The target was bacterial thioredoxin: MASPLIVTLTQQNFEQEVLKSSTPILVDFWATWCGPCKMIAPLLDELAQEYEGRVRIGKVDVDQESQLAVQYGVQAIPTLLLFKDGQVIGQLVGAKGKRDIQALMDRALS

The starting binder was a nanobody, numbered sequentially along its chain: QVQLQESGGGLVQAGGSLRLSCTTSGFTFSRYSLSWFRQAPGEEREFVGAIDWSGSSTDYADSVKGRFTISRDNAKNTFYLQMNSLKTEDTAVYYCARLRWSGYMITIPVWGQGTQVTVSS

Predicted structure:
Amino acid sequence: MASPLIVTLTQQNFEQEVLKSSTPILVDFWATWCGPCKMIAPLLDELAQEYEGRVRIGKVDVDQESQLAVQYGVQAIPTLLLFKDGQVIGQLVGAKGKRDIQALMDRALS
Amino acid sequence: QVQLQESGGGLVQAGGSLRLSCTTSGFTFSRYSLSWFRQAPGEEREFVGAIDWSGSSTDYADSVKGRFTISRDNAKNTFYLQMNSLKTEDTAVYYCARLRWSGYMITIPVWGQGTQVTVSS
Repeated sequence: MASPLIVTLTQQNFEQEVLKSSTPILVDFWATWCGPCKMIAPLLDELAQEYEGRVRIGKVDVDQESQLAVQYGVQAIPTLLLFKDGQVIGQLVGAKGKRDIQALMDRALS
Repeated sequence: QVQLQESGGGLVQAGGSLRLSCTTSGFTFSRYSLSWFRQAPGEEREFVGAIDWSGSSTDYADSVKGRFTISRDNAKNTFYLQMNSLKTEDTAVYYCARLRWSGYMITIPVWGQGTQVTVSS
């Protein structure tokens, strides 16, 4: 199970938790059968703690929420989208290391 | 436009065999890896096996290795799953899927409608 700091995102809560959030949020599009997605999951748990209060982390299961993946043009997983003030301001596609994910999240803080 | 249609499912006794087919259209078949997944009632969809675009590399879940064989016929845009030595645990809806791997990511699959395989004891 993901860290309790990580928000489970669905079609029903996406607007409130992401688009209307006053705090930037990194959104991970993933699936349970996706090996590369599982490789970065522990890194996201660590980063959720390190960025608590500054950048939130949420997860969208693309099997459960396929319309969200379509809406944001996600064609491969894992894909990380960084939202700030309701807008996508950065992305990473594919399993990347912790430093690359940190660099993405830091864009929301400058 | 992109379509995958499975066939060949049915009822079979444990120890028996079935061959599933997946006919595809609406994309360049030879450019994609193709996969079989399955889903038993109340369970999450699980990977069964895959074959790369060239047909030279296959990968299988541990639970089916040695019993299942995946092949493809690029001339017919058709993808096959030969299932031998079937067990009751193999009972599921089987889906074919179009996807690509690159080691660090997987494209979101395009799924077929599924075909039921039921293995009786």

All structures and binding outcomes described here were computed, and none was measured.

The first variant combined Y104D and I108L in the binder's CDR3 loop. Y104 had shared a backbone hydrogen bond with target A95, while I108 had rested against target V62, V74, Q75 and I77. With these mutations, predicted affinity was about the same, and the starting design remained the template for further changes. L108 kept the same partners, and D104 added contacts, including a salt bridge to target K96. The cost of stripping water from the charges may have offset that gain.

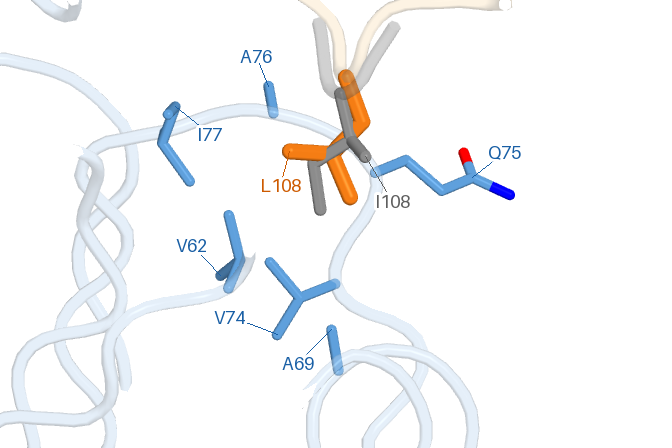
I108L is shown near target V62, V74, Q75 and I77, with the old side chain gray, the new one orange and target residues blue. Dashes in these pictures mark polar contacts in a single prediction; the text counts only contacts that most of the models share.

M105D and P109L changed a CDR3 methionine that grazed target A76, V93 and their neighbors, and a proline that lay against target W33. The pair was predicted to weaken binding greatly and was dropped. No reliable bound arrangement emerged. A charge beside a nonpolar surface or the loss of proline's rigidity could have been responsible.

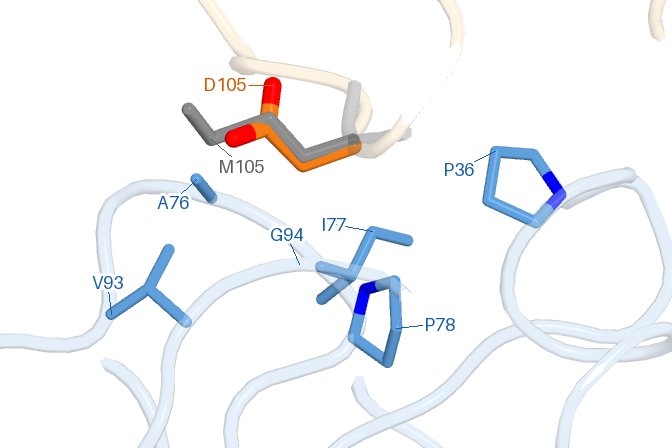
M105D is shown with target P36, A76, I77, P78, V93 and G94.

Next came I106Y and T107W, also in CDR3. I106 had contacted target W33, C34 and P36, whereas T107 only brushed target Q75 and A76. The modelled interface became neither stronger nor weaker, and the template stood. Both aromatic residues kept their predecessors' partners, suggesting that the added bulk found little more to grip.

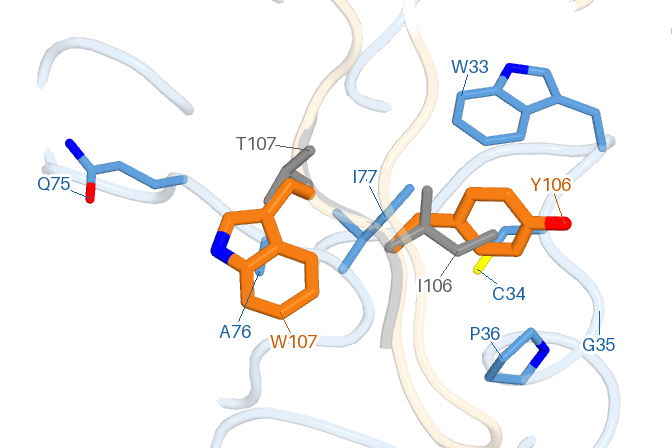
I106Y and T107W appear beside target W33, C34, P36, Q75 and A76.

G103P and I106V altered a CDR3 glycine that skimmed target P36 and the isoleucine lying on target W33, C34 and P36. The predicted complex seemed more tightly bound, and this variant became the template. P103 lightly touched target P36 and M39, while V106 retained target W33 and a backbone hydrogen bond to target I77. Proline may have stiffened the loop in a useful shape, although neither mutation was tested alone.

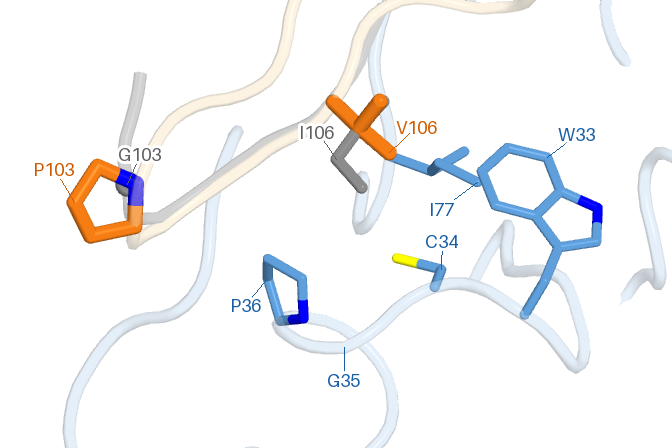
I106V and G103P appear with target W33, C34, G35, P36 and I77.

T107I replaced the threonine at the fringe of target Q75 and A76. Computed affinity slipped, so threonine stayed. I107 packed against target A76, and binder R45 gained a salt bridge to target D63. These added contacts did not explain the decline.

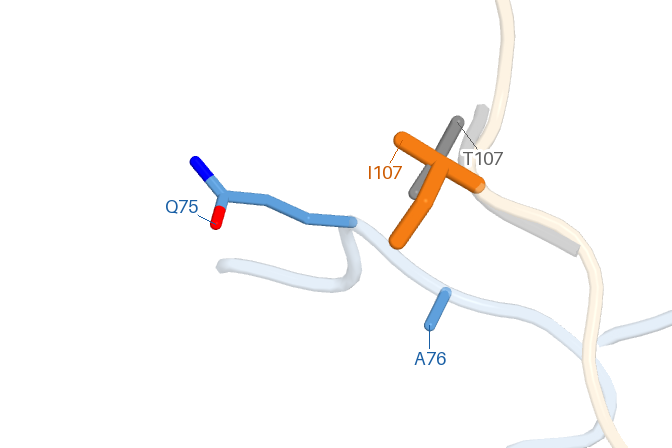
T107I is shown beside target Q75 and A76.

S102L changed a CDR3 serine that scarcely reached target P36. The mutation was predicted to strengthen binding and joined the template. L102 itself held no steady contact, but binder L99 now met target W33, and binder Y104 settled against target M39 and A95. The benefit was probably indirect, arising from the loop's conformation.

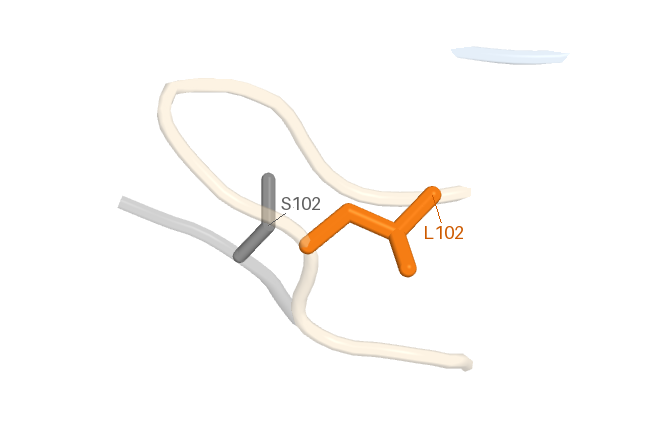
S102L is shown with no target residue near enough to draw.

L99F and I108T changed that CDR3 leucine on target W33 and the isoleucine on target V62, V74 and Q75. The modelled interface became much weaker, and neither was kept. F99 still met target W33, while T108 gained a hydrogen bond to target Q75 but lost target V62. A polar bond may have been poor compensation for nonpolar packing, or the larger F99 may have displaced the loop.

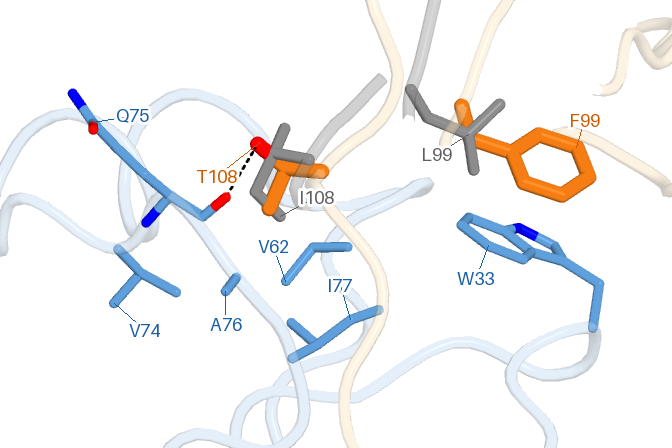
I108T and L99F appear with target W33, V62, V74, Q75 and A76.

W101M replaced a CDR3 tryptophan that had no persistent target contact. The computed complex seemed more loosely bound, and the template was retained. Methionine likewise found no partner, while binder V106 shifted its packing from target C34 and I77 to P36. Tryptophan may therefore have helped hold the loop in place.

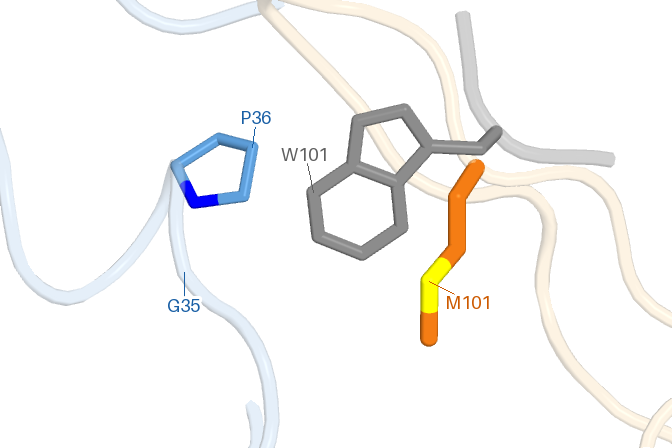
W101M is shown near target G35 and P36.

L99W and W101Y changed the leucine on target W33 along with that same binder tryptophan. Predicted affinity fell steeply, and the variant was discarded. W99 stayed on target W33 and Y101 grazed target P36, but binder E44 and Y104 lost their packing on target T32 and M39, respectively. The variant containing L99F had lost these too, suggesting that an aromatic residue at position 99 altered how the binder sat.

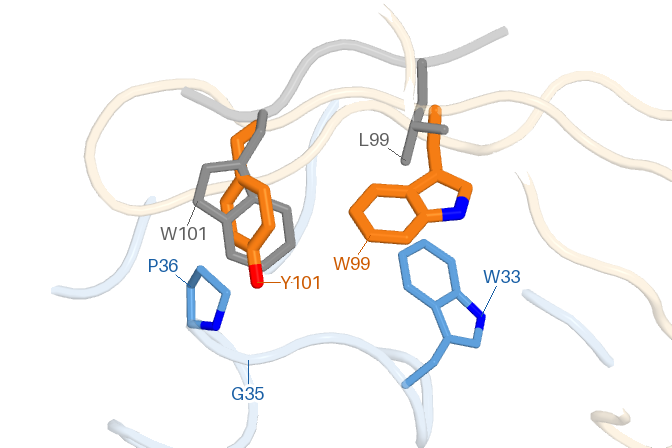
L99W and W101Y appear beside target W33, G35 and P36.

F29D, at a CDR1 position without steady target contact, was paired with I108L, where isoleucine touched target V62, V74 and Q75. The pair was predicted to strengthen binding and became part of the template. L108 additionally reached target I77, and framework R45 formed a salt bridge with target D63, while D29 remained unengaged. Leucine may have fitted this version of the loop better, but it had brought no net gain alongside Y104D, and F29D could have contributed.

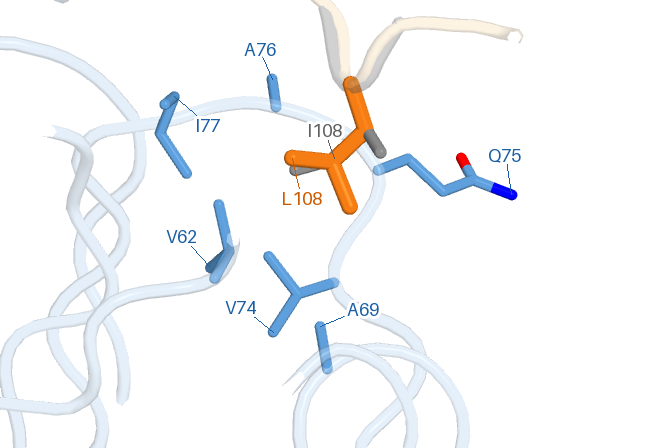
I108L is shown among target V62, A69, V74, Q75 and I77.

Y104R replaced the tyrosine lying against target M39 and A95. The modelled interface became no stronger or weaker, so tyrosine stayed. Arginine lost target M39 but preserved the packing and backbone hydrogen bond with target A95, which perhaps mattered more than the ring.

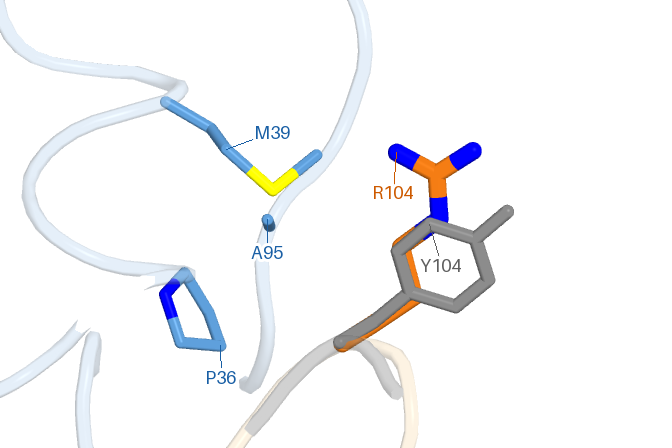
Y104R appears with target P36, M39 and A95.

L102E and L108M replaced two leucines, one now brushing target P36 and the other covering target V62, V74, Q75 and I77. The predicted complex seemed about as tightly bound, leaving the template unchanged. E102 still brushed target P36, and M108 lost only target I77. Apparently the periphery accepted a charge, and methionine was hydrophobic enough to stand in for leucine.

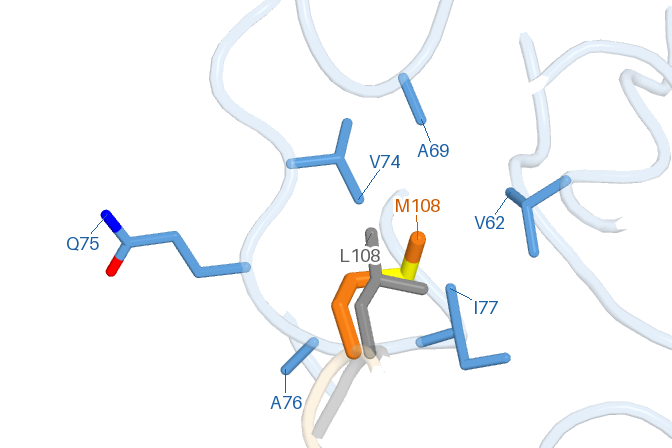
L108M is shown near target V62, V74, Q75 and I77.

Y104D and T107I changed the tyrosine on target M39 and A95 and the threonine near target Q75 and A76. Computed affinity declined, and both were set aside. D104 kept only its backbone hydrogen bond, with no salt bridge this time, and I107 made only glancing contact. Lost tyrosine packing may have contributed, but T107I had already been unfavorable alone.

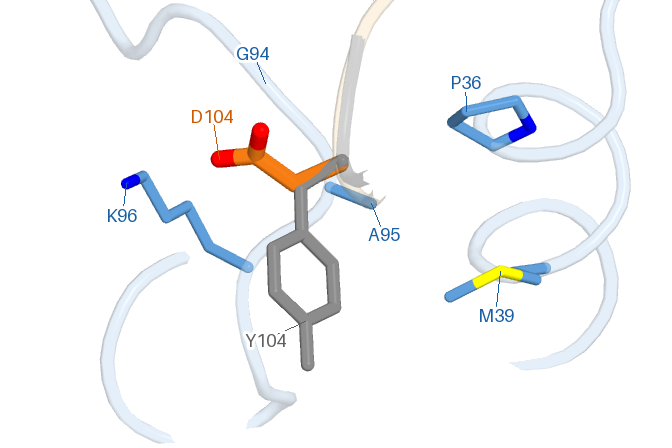
Y104D appears beside target P36, M39, G94, A95 and K96.

M105K and L108Q replaced the methionine now seated on target A76, V93 and G94 and the leucine on the target patch around V62 and V74. Binding was predicted to weaken sharply, and the template stood. The binder could not be placed with confidence. Both nonpolar surfaces plausibly disfavored polar side chains, though the two effects could not be separated.

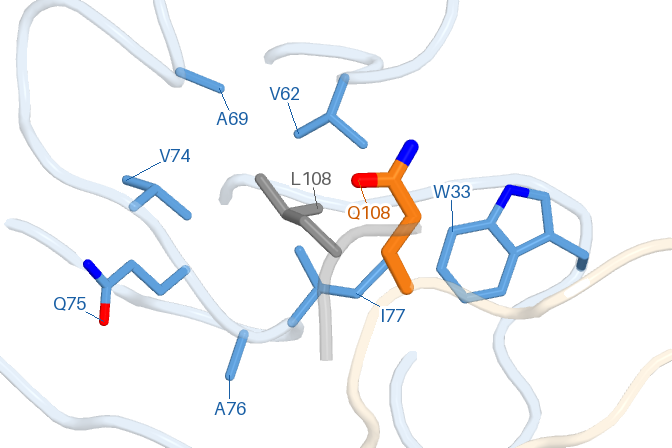
L108Q is shown with target W33, V62, V74, Q75 and I77.

L108T and P109E changed that same leucine and the proline against target W33. The modelled interface became far weaker, and neither mutation was carried forward. T108 retained only its backbone hydrogen bond to target Q75, and E109 had no lasting contact. Removing two adjacent hydrophobic anchors was the likely cause.

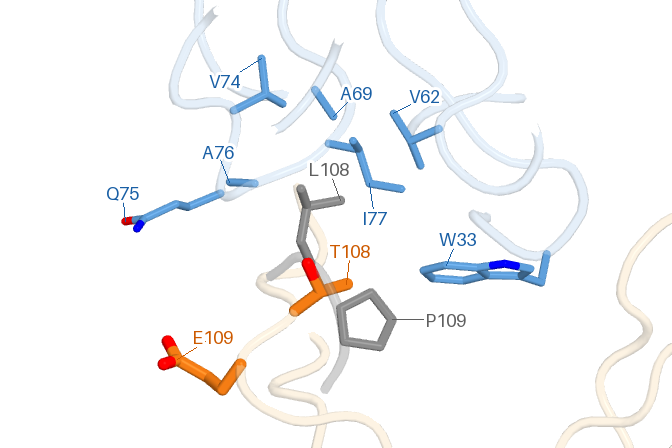
L108T and P109E appear near target W33, V62, V74 and Q75.

V106W and T107H replaced the valine on target W33, C34 and I77 and the threonine skirting target Q75 and A76. The predicted complex seemed much more loosely bound, and the variant was rejected. W106 spread across target W33 through P36, while H107 remained peripheral. Binder L99 lost target W33, binder L108 lost target V74, and the salt bridge to target D63 disappeared. Tyrosine had been tolerated at 106 in an earlier template, so the still larger tryptophan may have exceeded the available room, although histidine could have shared the blame.

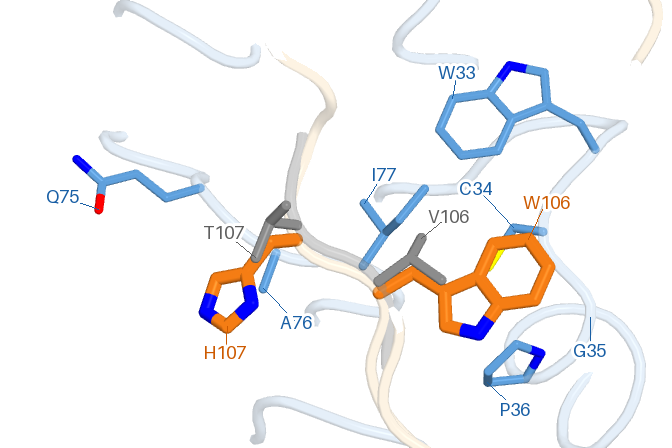
V106W and T107H are shown with target W33, C34, P36, Q75 and I77.

The best design carried F29D, S102L, G103P, I106V and I108L, and was predicted to bind far better than the starting nanobody: QVQLQESGGGLVQAGGSLRLSCTTSGFTDSRYSLSWFRQAPGEEREFVGAIDWSGSSTDYADSVKGRFTISRDNAKNTFYLQMNSLKTEDTAVYYCARLRWLPYMVTLPVWGQGTQVTVSS

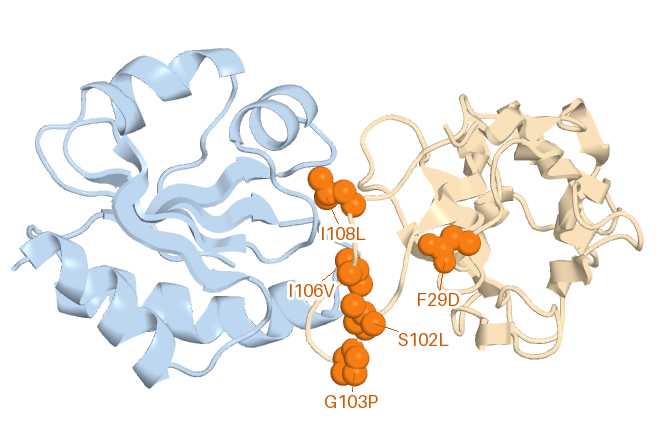
The whole final complex is shown with the target pale blue, the binder pale orange and the side chains that differ from the start as orange spheres.

Overall, the predictions favored a largely hydrophobic CDR3 fastened by backbone hydrogen bonds from binder positions 104, 106 and 108 to target A95, I77 and Q75, respectively. Position 108 suited leucine, isoleucine or methionine against target V62 and V74, position 105 suited methionine against target A76 and V93, and a compact valine sufficed at 106. Target W33 was surrounded by binder F37, L99, W101, P109 and W111, while framework E44 and R45 met target T32 and D63. Leucine at 102 and proline at 103 appeared to help through loop shape.

Charge was tolerated at binder positions 102 and 104, but variants with charged or polar residues at 105, 108 or 109 fared much worse. So did those with aromatics at 99 or tryptophan at 106, although all of these were paired mutations. Tested singly, T107I and W101M each lowered predicted affinity, so the models favored keeping even these lightly engaged residues.